The site on this target, a CMP/dCMP deaminase zinc-binding protein from Actinomycetota, poses a mixed chemical problem. A largely hydrophobic strand lies beside a helical region bearing aromatic, polar and charged side chains, so a binder must cover nonpolar surface without leaving buried polar groups unpaired.

Target sequence: MHQETARDVHWLRMAIALSQQARAAGDEPFGALLVGAGGVLLAQERNSVVTDRDVSAHPELKLAVWAGRNLDPEVARLTTMYTSCENCAMCAAAMVWANLGTLVYSLSGTSLTELQGPRHTTMTIRAREIFLHTSRPVEVRGPLIEEEARAVHAGYWA

The starting binder is a 122-residue nanobody: EVQLQASGGGLVQAGGSLRLSCAASGSIFLAAVAAWYRQSPGKERELVAKSKFGIITYADSVKGRFTISNDAAKNTVDLQMNSLKPEDTAVYYCNALKRISGDVDDPENYVWGQGTQVTVSS

Modelled complex:
């Protein structure tokens, strides 16, 4: 396994663990974290949309907000978001505004849409597409270990 | 609960070197924000070196002589001190952010270690 992929898998498993915690708390099964240059864990979050009654309480948005408050732009550019599931459009845009340089995700937005089925509101535009329309590049890696992330969603969207 | 312990001080001749180590107990994550300060008798505590999310800052008086670094395997933040001068004599303290996701501008999110004495003889 390539060293970059092994590091990505390590961090993605932590994001997936956070998604399990969100589900256990009664929230949507999503988790994410920020890792700085040199492999330093800076922040972590989980979904709290249900328990906070806040449609914006996505882990990725919370992390982007935290980064905007706490990281100089140069530090943010070298920071990677690891997320259990590909950012929705809201959270992808938030990464741009927060100057975050890299997205690594496990479960793809396409796979999530398949799990949710036709009864749930979905967005078809993907994070990679949003990043094509920004003045700042965002590197994207994924999907990786999708089956591990998918397992946390079993039965949730039924 | 987070606790910090600074070690590695001692007596050294001018021109010599010492390596200080700040170790965390519990689940602290030293690599996010950590700093070394020093205090001489009768003076206020002053910043020596700070690592904030990979951005490193040094006091002018130590630039080029001191290096701050972390060791993830040992969960420590170290200060390598070279070309020591008698003016570097002080008690050295480490300071770190208590937990990840903390607001870095809130002093309540930081913890201090006990000091370690560095004495540089002429």

All structures, and all verdicts on whether a change helps, hurts or preserves binding, are computed rather than measured. Numbering runs sequentially along each chain, not by an antibody scheme. Each variant is built on the baseline, the best design so far.

## Variant 1: F29W/D103N

Consider F29W/D103N. In the binder, F29 of CDR1 rests against target V40 and L41, while D103 of CDR3 grazes target N70. Relative to the baseline, predicted affinity is lowered.

No reliable pose emerges, so the new contacts are unknown. Tryptophan may be too bulky beside the strand, but either substitution could be responsible. Neither is kept.

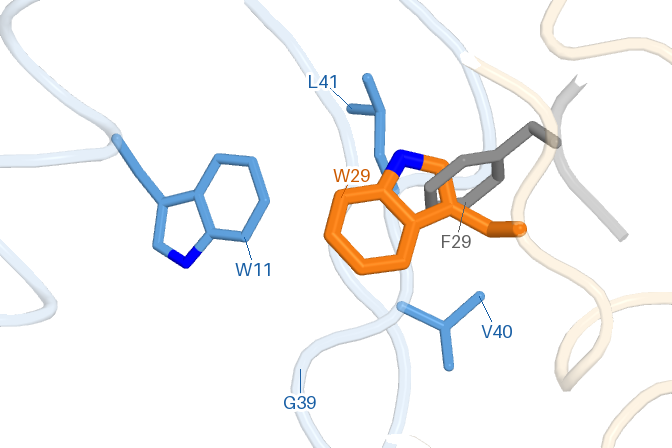
F29W beside target V40 and L41, with the old side chain gray, the new one orange and target residues blue. The close-ups each come from a single predicted structure, whose polar contacts are dashed; the text counts only contacts that most of the models share.

## Variant 2: F29W/S101V

F29W is now paired with S101V in CDR3. Binder S101 makes a backbone-to-backbone hydrogen bond with target L42, contacts A43, bonds to the Q44 backbone and uses its own backbone to bond with W66. Assuming the binder acquires both substitutions, the complex is expected to be less stable.

The binder's placement is uncertain. Branched valine may crowd the strand, although F29W, common to both variants so far, is also suspect. The baseline stands.

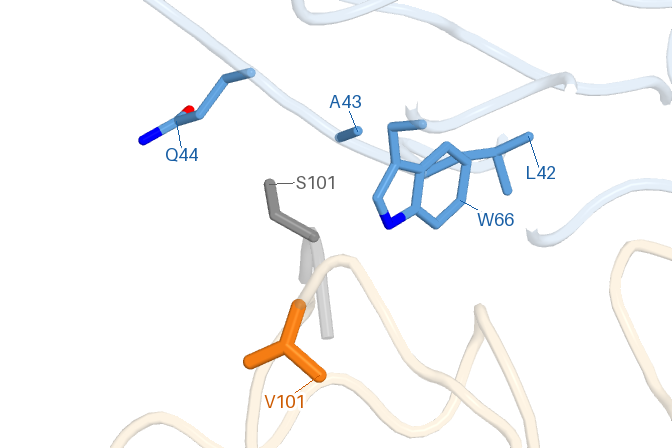
S101V laid onto the earlier design's pose, with target L42, A43, Q44 and W66.

## Variant 3: F53M

Binder F53, in CDR2, sits against target L42, W66 and L71, bridging strand and helix. It seems from the prediction that F53M is unfavorable to binding.

The variant has no dependable pose. Methionine is also hydrophobic, so the loss suggests that this patch prefers a broad, rigid ring to a flexible chain. F53 stays.

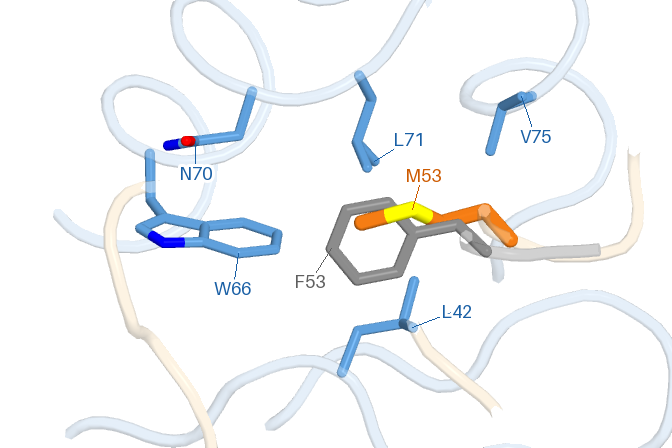
F53M among target L42, W66, L71 and V75.

## Variant 4: I100L

Binder I100, in CDR3, lies along target L41, L42, A43 and Q44. Computed for I100L: weaker binding to the target.

No clear binding mode is found. Leucine is an isomer of isoleucine, which points to shape: branching next to the backbone may fit this surface better or favor an extended conformation. I100 is retained.

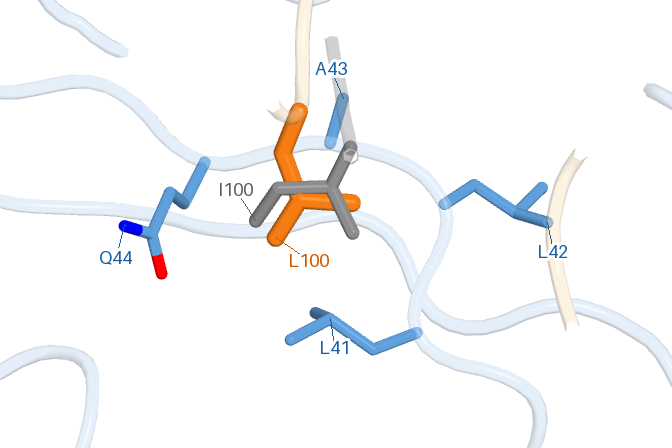
I100L along target L41, L42, A43 and Q44.

## Variant 5: F29I/S101G

Consider F29I/S101G, which replaces the binder's ring on target V40 and L41 and its serine beside target A43 and Q44. Predicted affinity is raised, and this becomes the baseline.

I29 only brushes L41. G101 gives up the A43 and Q44 contacts but keeps its backbone hydrogen bonds to target L42 and W66. Lost contacts do not explain a gain. Glycine may let the backbone bond with less strain, but its effect cannot be separated from that of F29I.

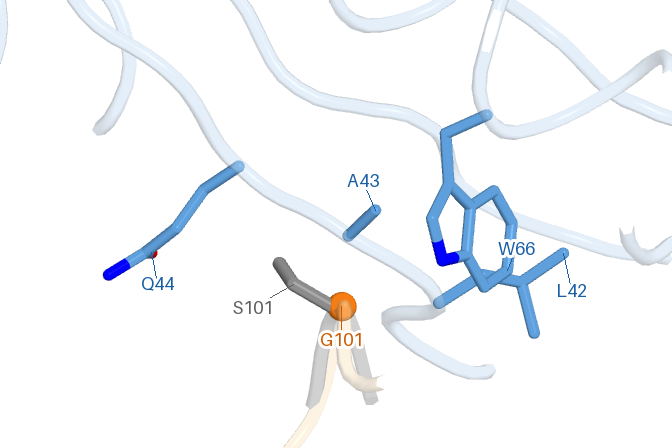
S101G beside target L42, A43, Q44 and W66.

## Variant 6: I100V/D103S

I100V shortens the binder side chain covering target L41 through Q44, and D103S replaces the aspartate near target N70. With both, the complex is predicted to be far less stable.

The binder cannot be placed reliably. Valine keeps isoleucine's branching but lacks a carbon, so length may matter too, though D103S could share the blame. Both are dropped.

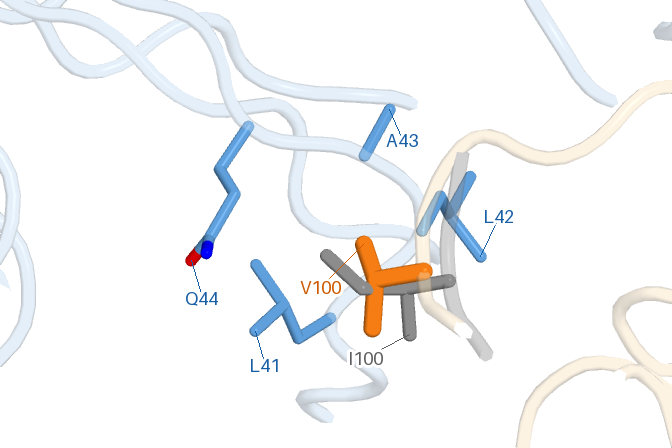
I100V along target L41, L42, A43 and Q44.

## Variant 7: A32I

Binder A32, in CDR1, scarcely reaches target V40. Placed in the baseline, A32I appears strongly favorable to predicted binding and is carried forward.

I32 now presses against target L42, which binder F53 and I100 also contact. The larger side chain probably fills a gap and buries more of that leucine. As the only substitution, it earns the credit.

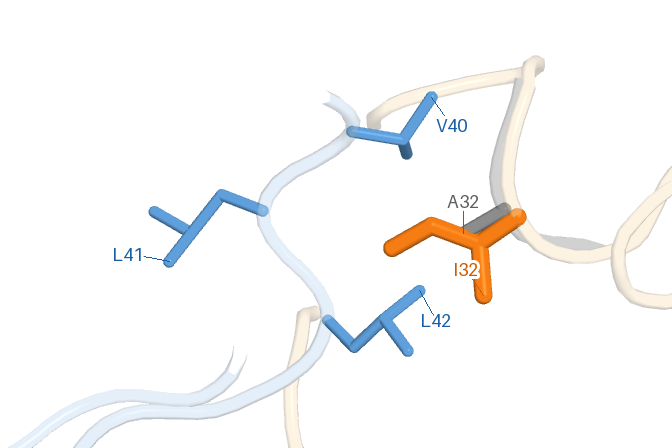
A32I beside target V40, L41 and L42.

## Variant 8: D103S

In the new baseline, binder D103 lightly contacts target W66, R69 and N70. Computed for D103S alone: weaker binding.

S103 still grazes W66 and N70 but no longer reaches R69. Serine may be too small for this polar edge, although such faint contacts offer little explanation. D103 stays.

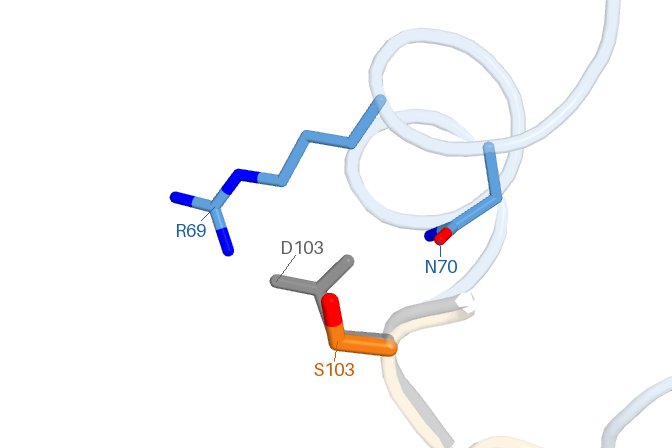
D103S near target R69 and N70.

## Variant 9: G102F/D103N

Consider G102F/D103N in CDR3, where the backbone of binder G102 hydrogen-bonds to target W66 and D103 skims the same helix. Predicted affinity falls far below the baseline's.

F102 keeps the backbone bond and N103 gains a hydrogen bond to target N70, but binder V104 loses its packing against N70. The large ring may displace the loop, though the asparagine could also contribute. Neither is adopted.

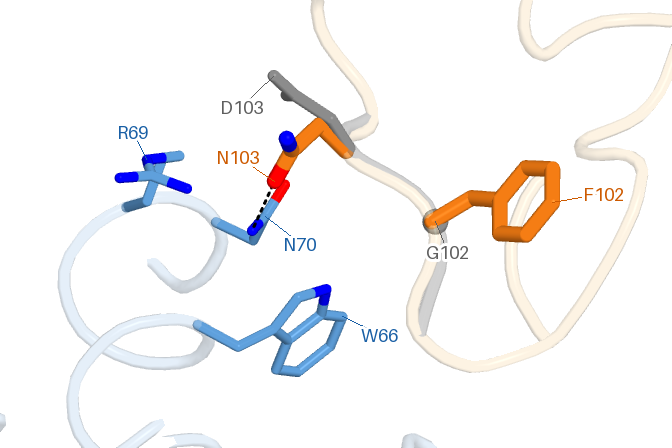
G102F/D103N near target W66, R69 and N70.

## Variant 10: G102A/E108S

G102A adds a methyl group where the binder backbone meets target W66, and E108S changes a CDR3 residue with no persistent target contact. Assuming the binder acquires both, the modelled complex is more stable, and the pair enters the baseline.

A102 keeps the W66 bond and S108 makes no lasting contact, so the interface does not explain the gain. Alanine might steady the loop, or removing the glutamate's charge might help indirectly.

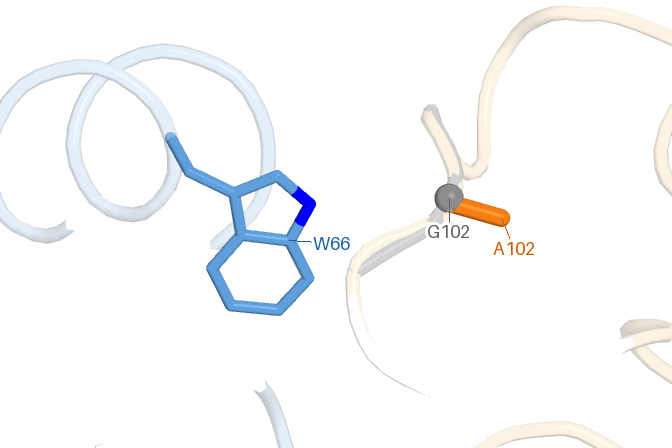
G102A beside target W66.

## Variant 11: D103Q

Binder D103 now has only glancing contact with target W66 and N70. It seems that D103Q is about neutral for predicted binding, and the baseline keeps aspartate.

Q103 forms a hydrogen bond to N70, perhaps offset by the cost of ordering and desolvating a longer side chain. A negative charge appears unnecessary here.

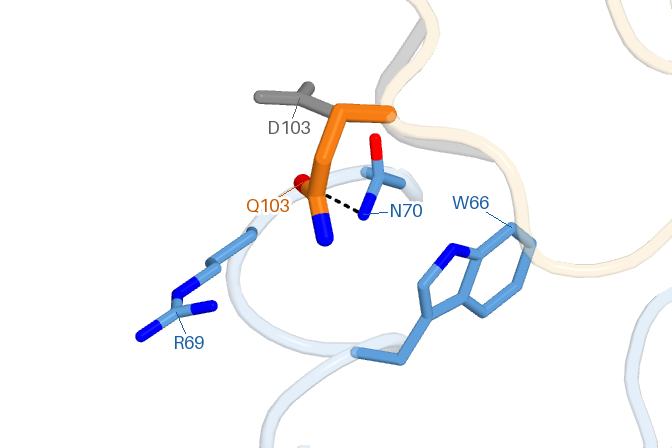
D103Q near target W66, R69 and N70.

## Variant 12: A31G/D103P

Binder A31, in CDR1, rests on target V40, while D103 sits at the fringe of target W66 and N70. Computed for A31G/D103P: much weaker binding.

G31 retains only a trace of the V40 contact, and P103 grazes the same residues as aspartate. Losing the methyl group probably costs hydrophobic burial, and proline may strain CDR3, but their shares are unknown. The baseline is unchanged.

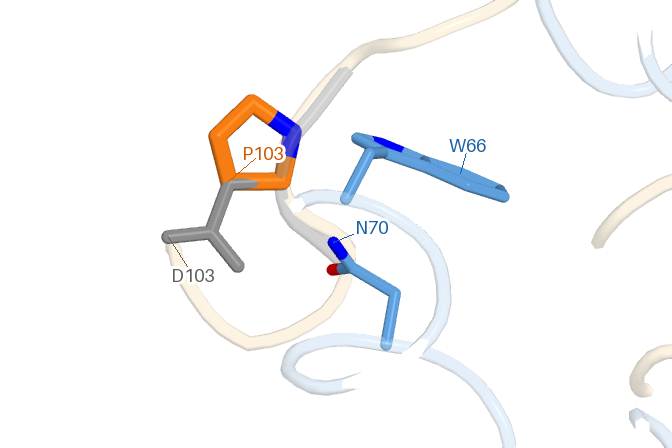
D103P near target W66 and N70.

## Variant 13: G101L/D103N

Consider G101L/D103N. Binder G101 bonds through its backbone to target L42 and W66, and D103 brushes W66 and N70. Predicted affinity is sharply lowered, and the pair is discarded.

There is no trustworthy pose to inspect. Leucine may obstruct the close approach of the two backbones, as suspected for valine, but D103N is a second possible cause.

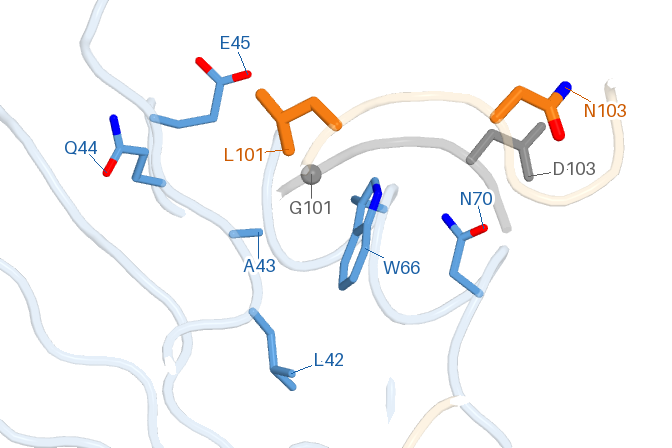
G101L/D103N with target L42 through E45, W66 and N70.

## Variant 14: G101S/A102G

G101S/A102G restores the starting residues at two binder positions whose backbones bond to target W66 and, for G101, to L42. With this reversal, the complex is expected to be less stable.

S101 regains its contact with target A43 and its hydrogen bond to Q44, and the backbone bonds persist. Contacts therefore do not account for the loss, and loop conformation may matter more. G101 and A102 stay, supported as a pair.

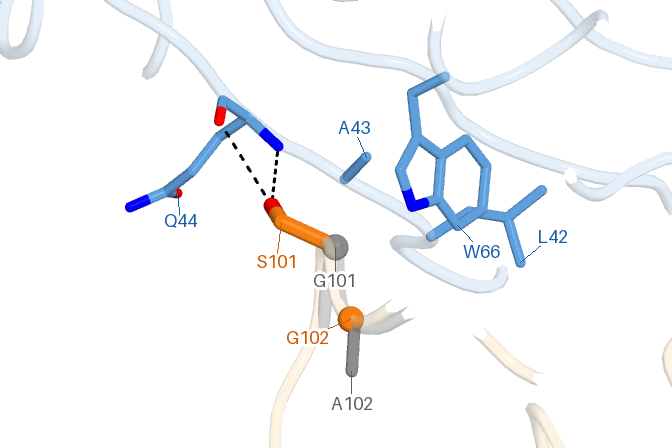
G101S/A102G beside target L42, A43, Q44 and W66.

## Variant 15: G101M/A102V

G101M/A102V enlarges the same two binder residues, which hold target L42 and W66 through backbone bonds. In the prediction, the pair seems strongly unfavorable to binding.

Those bonds survive, and M101 adds contacts with target A43, E45, L63 and W66. The added bulk may bring strain that outweighs the burial, at either position or both. Neither substitution is kept.

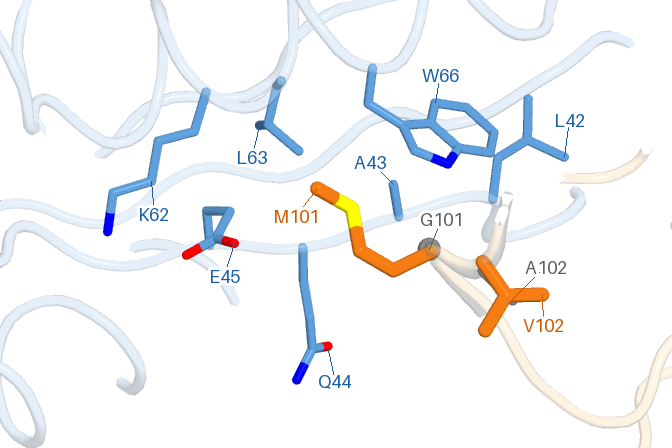
G101M/A102V with target L42 through E45, L63 and W66.

## The resulting design

The best design is variant 10, carrying F29I/A32I/S101G/G102A/E108S. It is predicted to bind far better than the starting nanobody, with a well-defined modelled interface.

Final sequence: EVQLQASGGGLVQAGGSLRLSCAASGSIILAIVAAWYRQSPGKERELVAKSKFGIITYADSVKGRFTISNDAAKNTVDLQMNSLKPEDTAVYYCNALKRIGADVDDPSNYVWGQGTQVTVSS

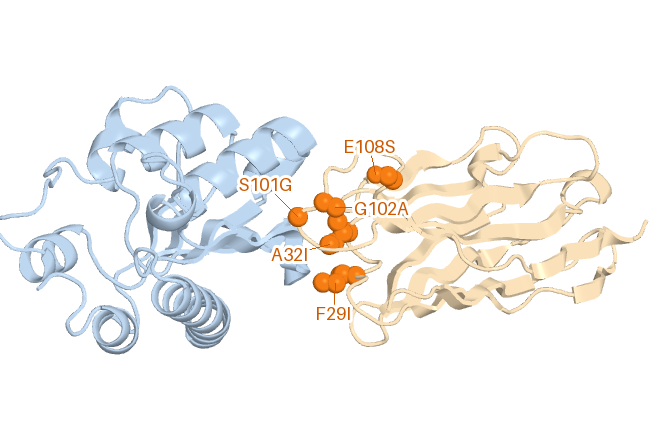
The final complex, with the target pale blue, the binder pale orange and side chains that differ from the start as orange spheres.

## What this target wants

The predictions favor a hydrophobic cluster around target L42. Isoleucine at binder position 32 gives the clearest gain. Position 53 prefers phenylalanine to methionine, with the ring covering target L42, W66, L71 and V75, and position 100 prefers isoleucine even to leucine. Binder A31 adds a small nonpolar contact with target V40.

The rest of the interface relies largely on CDR3 backbone hydrogen bonds: binder G101 to target L42 and W66, A102 to W66, and V104 to N70, against which it also packs. Glycine followed by alanine is the favored pair at 101 and 102. Position 103 accepts aspartate or glutamine, while the individual value of F29I and E108S is unresolved.

The predictions argue against serine at 103 and, on evidence from paired substitutions only, against large or branched residues at 101 and 102, tryptophan at 29, and A31G/D103P. An added contact or hydrogen bond in CDR3 is not by itself a sign of tighter predicted binding.